The target was a sulfocyanin-like C-terminal domain-containing protein from Actinomycetota, possibly a single domain of it, with the sequence: MLRVVALDKQDFDADMYTTEAGEVSIEYVLDGFESHTLTIEGLEDQLHLEVGKASVATATIILEPGRYMLYCDIAGHRASGMEARLLVS

The starting design was a minibinder of 89 residues: GVFDLKDGEEVKANARYFDKKTKETKTAPARIVYLKEHNAFFLAIKDGYRRAKAQLVREGDRLEAVEVKNKSGRSIQIKKDDVEFEIVQ

This is the structural model for those sequences.
Amino acid sequence: MLRVVALDKQDFDADMYTTEAGEVSIEYVLDGFESHTLTIEGLEDQLHLEVGKASVATATIILEPGRYMLYCDIAGHRASGMEARLLVS
Amino acid sequence: GVFDLKDGEEVKANARYFDKKTKETKTAPARIVYLKEHNAFFLAIKDGYRRAKAQLVREGDRLEAVEVKNKSGRSIQIKKDDVEFEIVQ
């Protein structure tokens, strides 16, 4: 239900995403050649997807309503802008 | 200095850019990050919830923008010639 695309050079395809609260299916897709991760600030123990060798990774996570930050945790990627807001309502 | 950054390291900066929507020059917090995988520097601007990103190249003692990474949604829409930055440290 939530689709996030990783792009070269270390970016996501949007800077904001929206989804409904509850059980969220996530599809993380690589459109490029570089390895990237996807996690949520504060929920790193619950979501950590990786693309690079595989071009698609999927998971399901329970999200309460709120504002979250998606990011890539590879060194320097978040700081260089590989992050996005996630609005859950 | 900025040219001493190792892979994934960052310095703080302030960016000045022309906001096409408001037709005003704005200043916003930013980061400059070196990524060895690209042998390149990246400027990441944060203006509230809005983001902008540019790839930088070294020209002598200065960094210059060579590519601006615009995204859909609420990202800052800029041209490379409309952005300037100053390192804070």
């Amino acid at each position: 239900m939530l689709r996030v695309v990783a792009l070269d050079k270390q970016d996501f395809d949007a800077d904001m995403y929206t989804t409904e609260a509850g059980e969220v299916s996530i599809e993380y897709v690589l459109d490029g050649f570089e390895s990237h991760t996807l996690t949520i600030e504060g929920l790193e123990d619950q979501l950590h997807l990786e693309v690079g060798k595989a071009s698609v990774a999927t998971a399901t996570i329970i999200l309460e309503p709120g504002r979250y930050m998606l990011y890539c945790d590879i060194a320097g990627h978040r700081a260089s802008g590989m992050e996005a807001r996630l609005l859950v309502s | 200095g900025v040219f001493d950054l190792k892979d994934g390291e960052e310095v703080k900066a302030n960016a000045r850019y022309f906001d096409k929507k408001t037709k005003e020059t704005k200043t916003a917090p930013a980061r400059i990050v070196y990524l060895k995988e690209h042998n390149a520097f990246f400027l990441a601007i944060k203006d509230g919830y809005r983001r902008a990103k540019a790839q930088l190249v070294r020209e002598g003692d200065r960094l210059e923008a060579v590519e601006v990474k615009n995204k859909s949604g609420r990202s800052i829409q800029i041209k490379k010639d409309d952005v300037e930055f100053e390192i804070v440290q």

The site was formed mostly by loops. The binder met target K9, Q10 and E34, an acidic stretch from D11 to D15, the small side chains and histidine of G76, H77, A79 and S80, and the strand residues E83 and R85. All structures and changes in binding described here were computed, and none was measured. Substitutions were made in the binder, and each variant was built on and compared with the incumbent, the best design up to that point.

## Variant 1

L35M/A44L/K71D/R74A altered L35, which lay against target Q10, G76 and H77, and A44, which rested on target S80. K71 formed a salt bridge with target D11 and a hydrogen bond to the A14 backbone, while R74 grazed D15. The combination was predicted to be severely damaging. No reliable complex was obtained. Stripping positive charge from beside the acidic loop may have contributed, but the substitutions could not be separated.

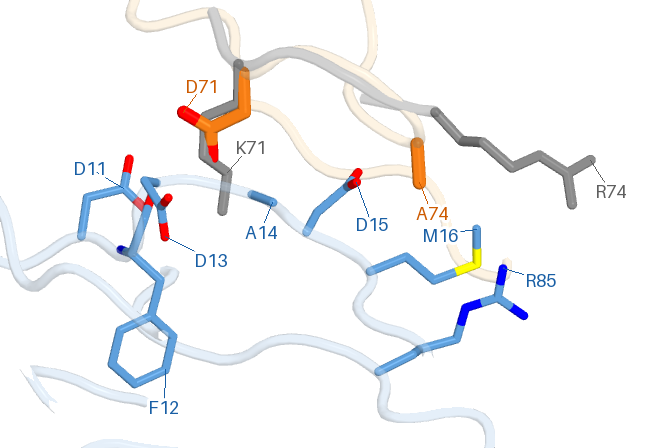
K71D/R74A overlaid near target D11 to D15, with old side chains in gray, new ones in orange and target residues in blue. In every panel, a dashed line is a polar contact in that particular model; some don't hold up in repeat predictions, and the text doesn't count them.

## Variant 2

F42Y added a hydroxyl to a strand residue that packed against target K9 and Q10. The variant was a far poorer predicted binder, with no well-defined placement. The ring may have sat too snugly to accommodate a polar group.

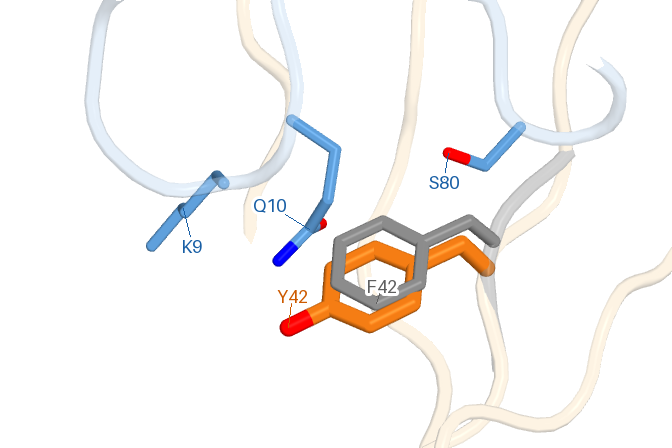
F42Y beside target K9, Q10 and S80.

## Variant 3

K53S shortened a strand lysine that lay against target Q10 and S80 and hydrogen-bonded to the backbones of K9, Q10 and S80. This was predicted to be very harmful, and the binding mode became uncertain. Serine was probably too short to reach the carbonyls that accepted the lysine's hydrogen bonds.

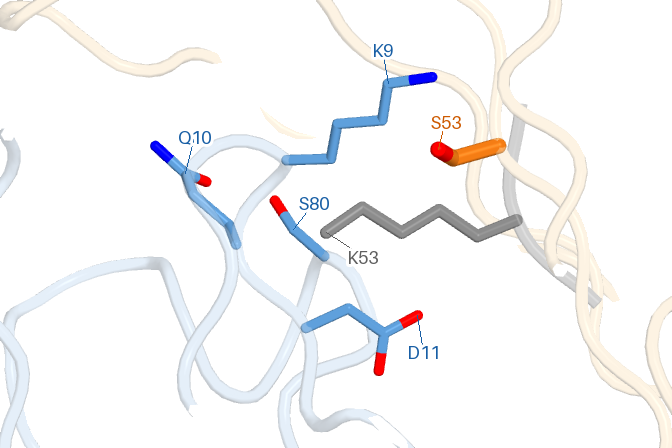
K53S with target K9, Q10, D11 and S80.

## Variant 4

L35S/H38Q/Y49D/K71R changed the L35 packing and the K71 salt bridge, along with H38, which hydrogen-bonded to target Q10 and E34, and Y49, which leaned on target R85. The set was predicted to be highly damaging. Without a dependable model of the complex, no one substitution could be held responsible.

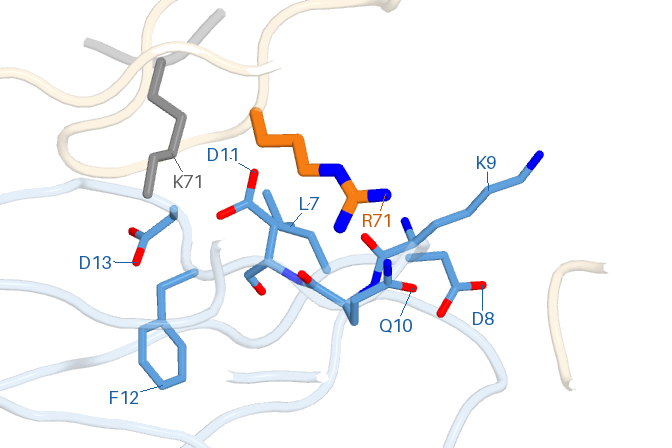
K71R overlaid beside target residues L7 to D13.

## Variant 5

V33F enlarged a strand valine that sat against target G76, A79 and S80. A much poorer predicted binder resulted, and it could not be placed with confidence. Such small target residues let the chains approach closely, presumably leaving no room for a ring.

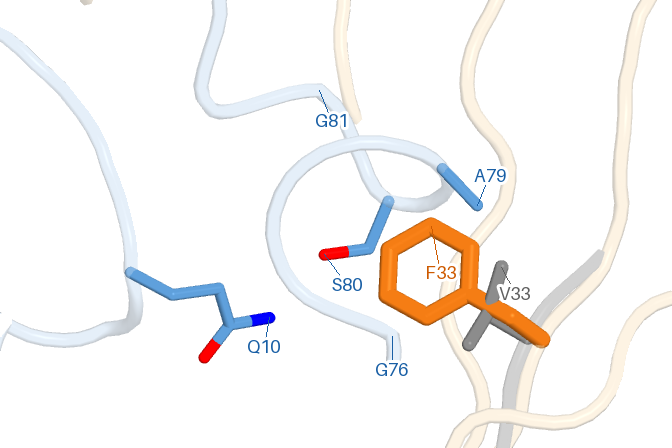
V33F overlaid against target G76, A79 and S80.

## Variant 6

R74Q neutralized a loop arginine that only brushed target D15. The change was predicted to be strongly harmful and left the binder's position unresolved. So marginal a contact did not explain this, although longer-range attraction to the acidic loop may have mattered.

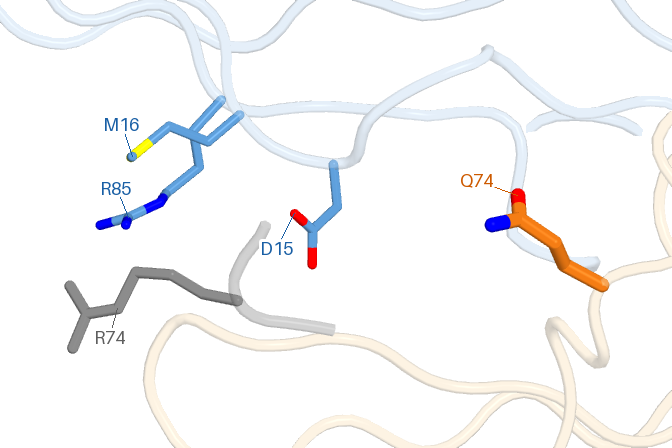
R74Q overlaid near target D15, M16 and R85.

## Variant 7

L35N/E37H/R51Y/R74Y replaced L35 at target Q10, G76 and H77, and R74 near D15. It also removed E37, which hydrogen-bonded to target H77 close to the like-charged E34, and R51, which paired with target E83. Together they were predicted to be very damaging, and no credible complex emerged. The loss of hydrophobic packing or of either arginine could have been the cause.

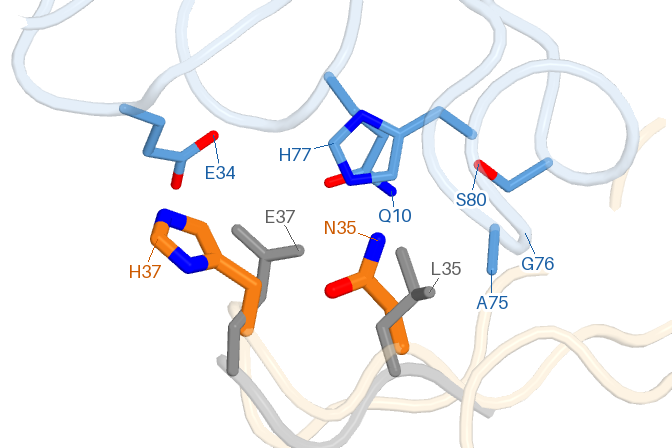
L35N/E37H overlaid near target Q10, E34, G76 and H77.

## Variant 8

L35S/Q55K/V66I/S75N again changed the leucine over target G76 and H77. Q55 and S75 hydrogen-bonded to target K9 and D15, respectively, and V66 had no consistent partner. This variant was a far poorer predicted binder, with an uncertain binding mode. Serine may have left a cavity at position 35, and the new lysine may have repelled target K9, but neither was tested alone.

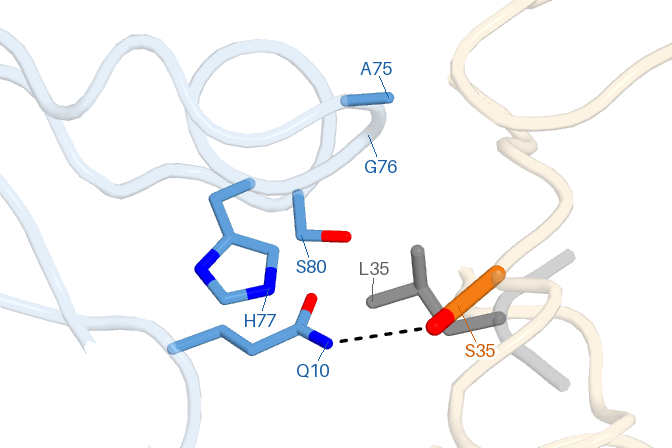
L35S facing target Q10, G76 and H77.

## Variant 9

V33L lengthened the side chain against target G76, A79 and S80 while keeping it aliphatic. It was predicted to be severely harmful, giving no reliable placement. Together with V33F, this suggested that hydrophobicity was insufficient here without a compact shape.

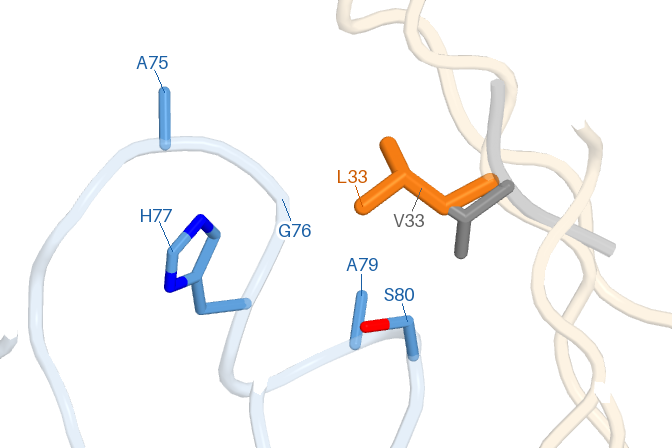
V33L overlaid against target G76, A79 and S80.

## Variant 10

K71E reversed the charge of the lysine that paired with target D11 and bonded to the A14 backbone. The reversal was predicted to be highly damaging, and the complex was no longer well defined. A carboxylate would be expected to repel the loop's aspartates and could not donate a hydrogen bond.

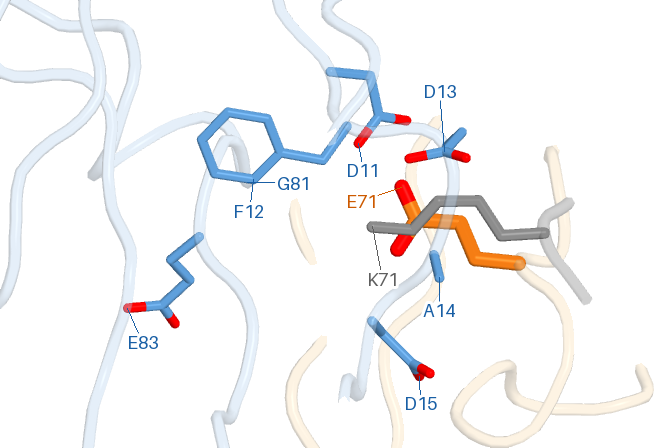
K71E overlaid beside target D11, D13, A14 and D15.

## Variant 11

E10Y/Y49D/K71R/S72N changed E10, which touched target A79, Y49 on target R85, K71 at target D11 and A14, and S72, which had no steady contact. The combination was predicted to be advantageous and became the incumbent.

Y10 still packed on target A79, and N72 remained without a partner. D49 formed a salt bridge with target R85. R71 paired with both target D11 and D15, lay against D13 and A14, and bonded to the F12 backbone. Better charge matching was a likely reason, though this variant did not isolate it. Because Y49D/K71R had also appeared in variant 4, suspicion for that result shifted toward L35S/H38Q.

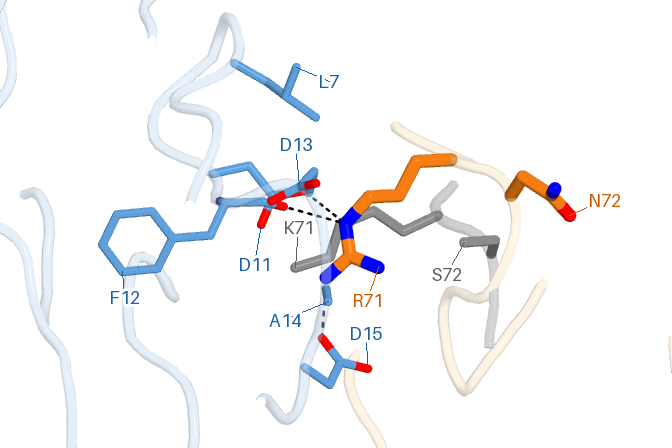
K71R/S72N beside target D11 to D15, with the old binder laid onto the new pose.

## Variant 12

K53S was repeated in the new incumbent, where the lysine still bonded to the backbones of target K9, Q10 and S80. It was again predicted to be very harmful, with no trustworthy complex. The altered contacts elsewhere apparently could not replace this anchor.

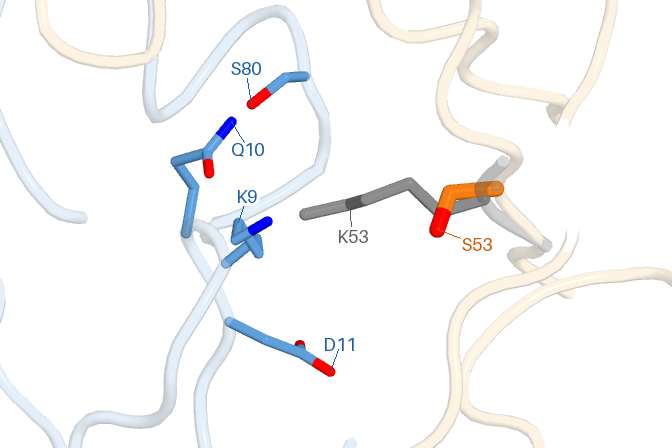
K53S overlaid near target K9, Q10, D11 and S80.

## Variant 13

E37L removed a loop glutamate that hydrogen-bonded to target H77 and lay near the acidic E34. The variant was a better predicted binder and took over as the incumbent. L37 packed against target E34, and binder K53 gained further hydrogen bonds to target Q10 and S80. Replacing repulsion with packing seemed to outweigh the lost bond to the histidine.

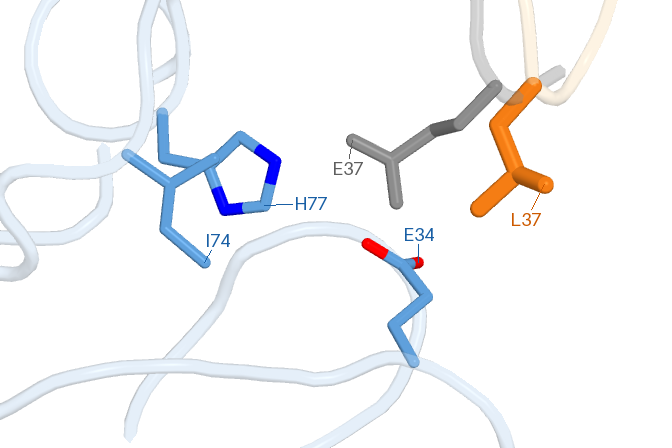
E37L with target E34, I74 and H77.

## Variant 14

R31Y/H38E/A44T/R71I altered R31 and A44, which packed on target A79 and S80, respectively. It also replaced H38, bonded to target Q10 and E34, and R71, paired with D11 and D15. These changes were predicted to be severely damaging, and the binder found no dependable position. An acid beside target E34 and an uncharged residue at the acidic loop were both plausible causes.

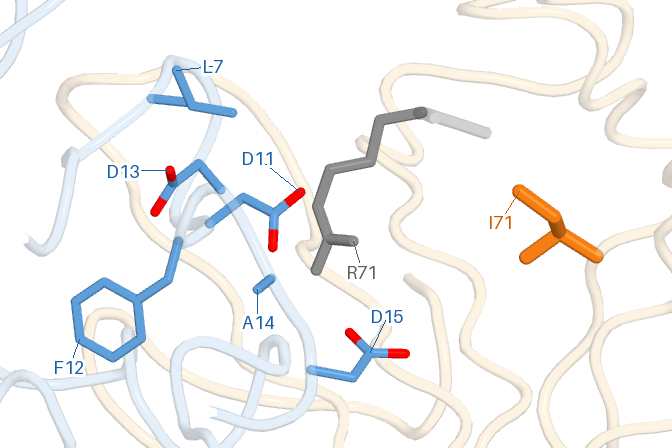
R71I overlaid beside target D11 to D15.

## Variant 15

K53Q put an amide in place of the amine that bonded to the target's K9 backbone and to Q10 and S80. The result was a much poorer predicted binder whose placement was unresolved. Glutamine can donate hydrogen bonds, so the position appeared to need lysine's reach, its charge or both.

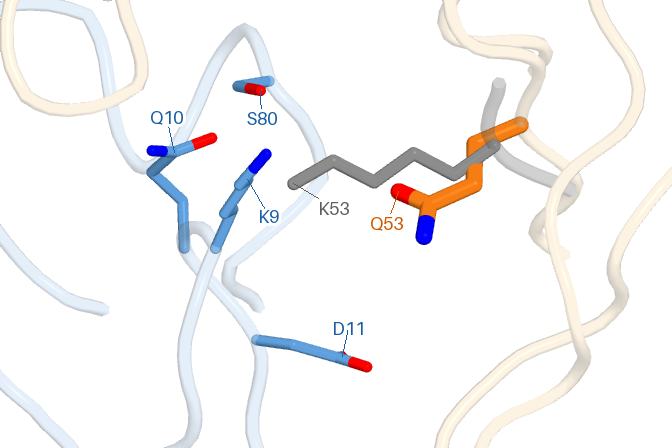
K53Q overlaid near target K9, Q10, D11 and S80.

## Variant 16

V33I added a methyl group to the valine against target G76, A79 and S80. This was predicted to be harmful, though less so than the earlier substitutions here. I33 kept target A79 and S80 but lost G76, while binder D49 gained packing on target R85. Retaining valine's β-branch may have limited the cost, but even this enlargement seemed to spoil the fit.

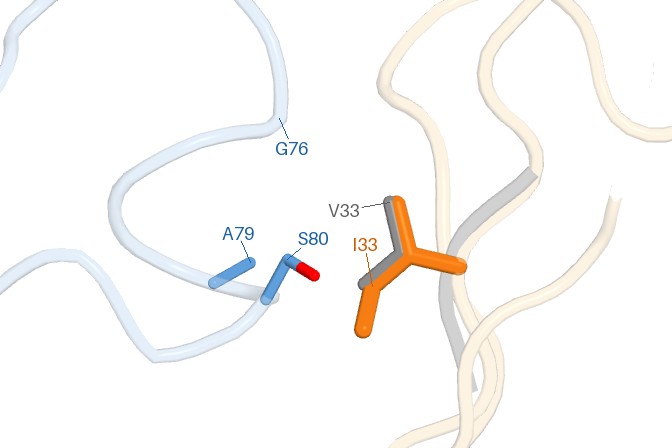
V33I against target G76, A79 and S80.

## Variant 17

H38F/K46E/V57A/Q77P changed H38, which hydrogen-bonded to target Q10 and E34, and K46, which paired with target E83. Binder V57 and Q77 had no persistent contacts. The set was predicted to be strongly damaging.

F38 still packed on target K9 and E34 but made no hydrogen bonds, and E46 faced the like charge of target E83. Elsewhere, binder L37 left target E34, and K53 and S75 lost hydrogen bonds to target Q10 and D15, respectively. Binder R31 gained a bond to the target A79 backbone, and R51 packed on target E83. The lost polar contacts and new repulsion probably outweighed these gains, in unknown proportions.

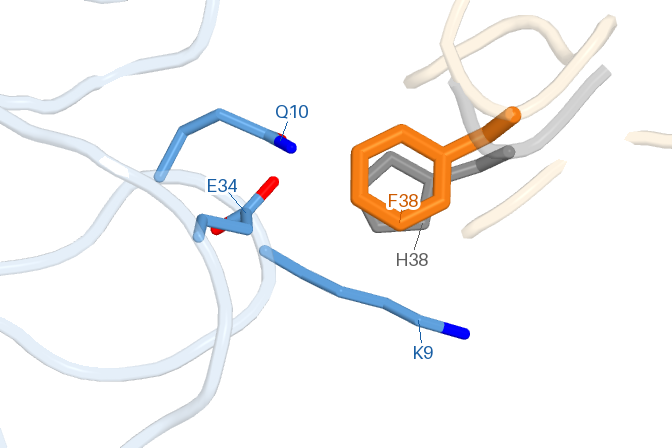
H38F beside target K9, Q10 and E34.

## Variant 18

G8Q/H38L/K46R/R51Y replaced G8, which skimmed target A75 and G76, and H38, bonded to target Q10 and E34. K46 and R51 both formed salt bridges with target E83. A far poorer predicted binder was obtained, without a reliable complex. Leucine could not reproduce the histidine's hydrogen bonds, nor tyrosine the arginine's charge, but their effects could not be distinguished from the others.

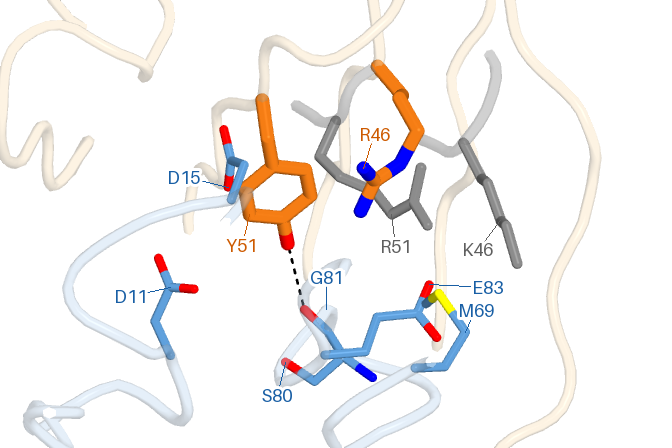
K46R/R51Y near target D15, M69 and E83.

## Variant 19

R71K restored the original lysine where arginine had bridged target D11 and D15 and packed on D13 and A14. The reversion was predicted to be harmful. K71 kept target D11 and the F12 backbone but lost D13, A14 and D15, and binder K53 lost a hydrogen bond to target Q10. This isolated a contribution from arginine, whose broad guanidinium group probably spanned the loop better than an amine could.

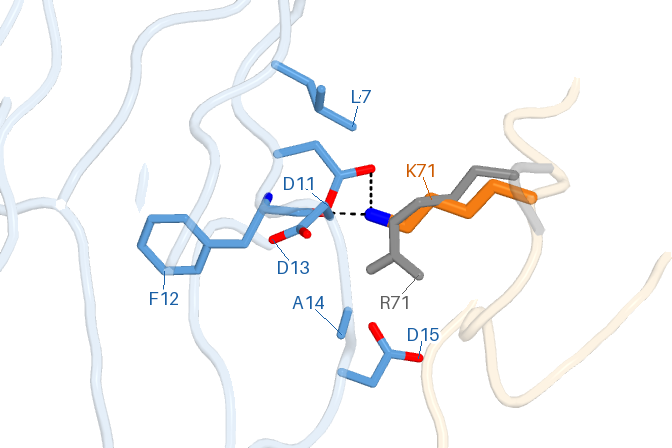
R71K beside target D11 to D15.

## The resulting design

The best design was variant 13, which carried E10Y/E37L/Y49D/K71R/S72N relative to the start: GVFDLKDGEYVKANARYFDKKTKETKTAPARIVYLKLHNAFFLAIKDGDRRAKAQLVREGDRLEAVEVKNRNGRSIQIKKDDVEFEIVQ

It was a better predicted binder than the starting design, and its interface was modelled with confidence. In that model, binder D49 paired with target R67 as well as R85, and binder R74 formed salt bridges with target D11 and D15.

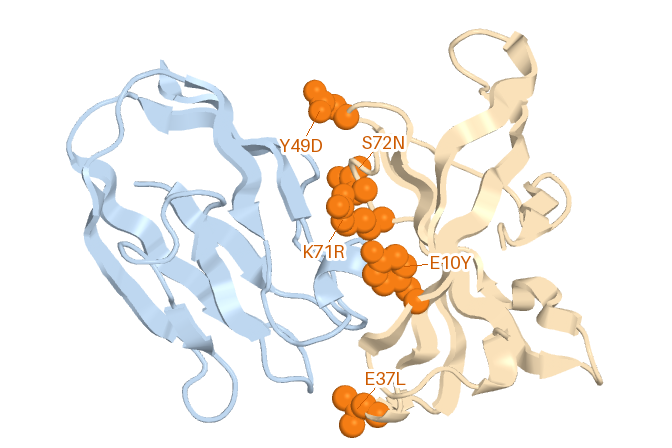
The final complex, with the target in pale blue, the binder in pale orange and side chains differing from the start as orange spheres.

## What the predictions favored

The predictions favored positive charge facing the target's acidic loop, with arginine preferred to lysine at binder position 71 and arginine retained at 74. They favored lysine at 53 to reach the backbones of target K9, Q10 and S80, a compact valine at 33 against G76, A79 and S80, and phenylalanine rather than tyrosine at 42. Beside target E34, leucine at 37 was preferred to glutamate.

Other preferences rested on combined substitutions and were less certain. These were leucine at binder position 35, a hydrogen-bonding histidine at 38, a small residue at 44, basic residues at 46 and 51 for target E83, and aspartate at 49 for target R67 and R85. Overall, the predictions argued against placing acids beside the target's acids, adding bulk against its small residues, or trading well-placed hydrogen-bond donors for shorter or nonpolar side chains.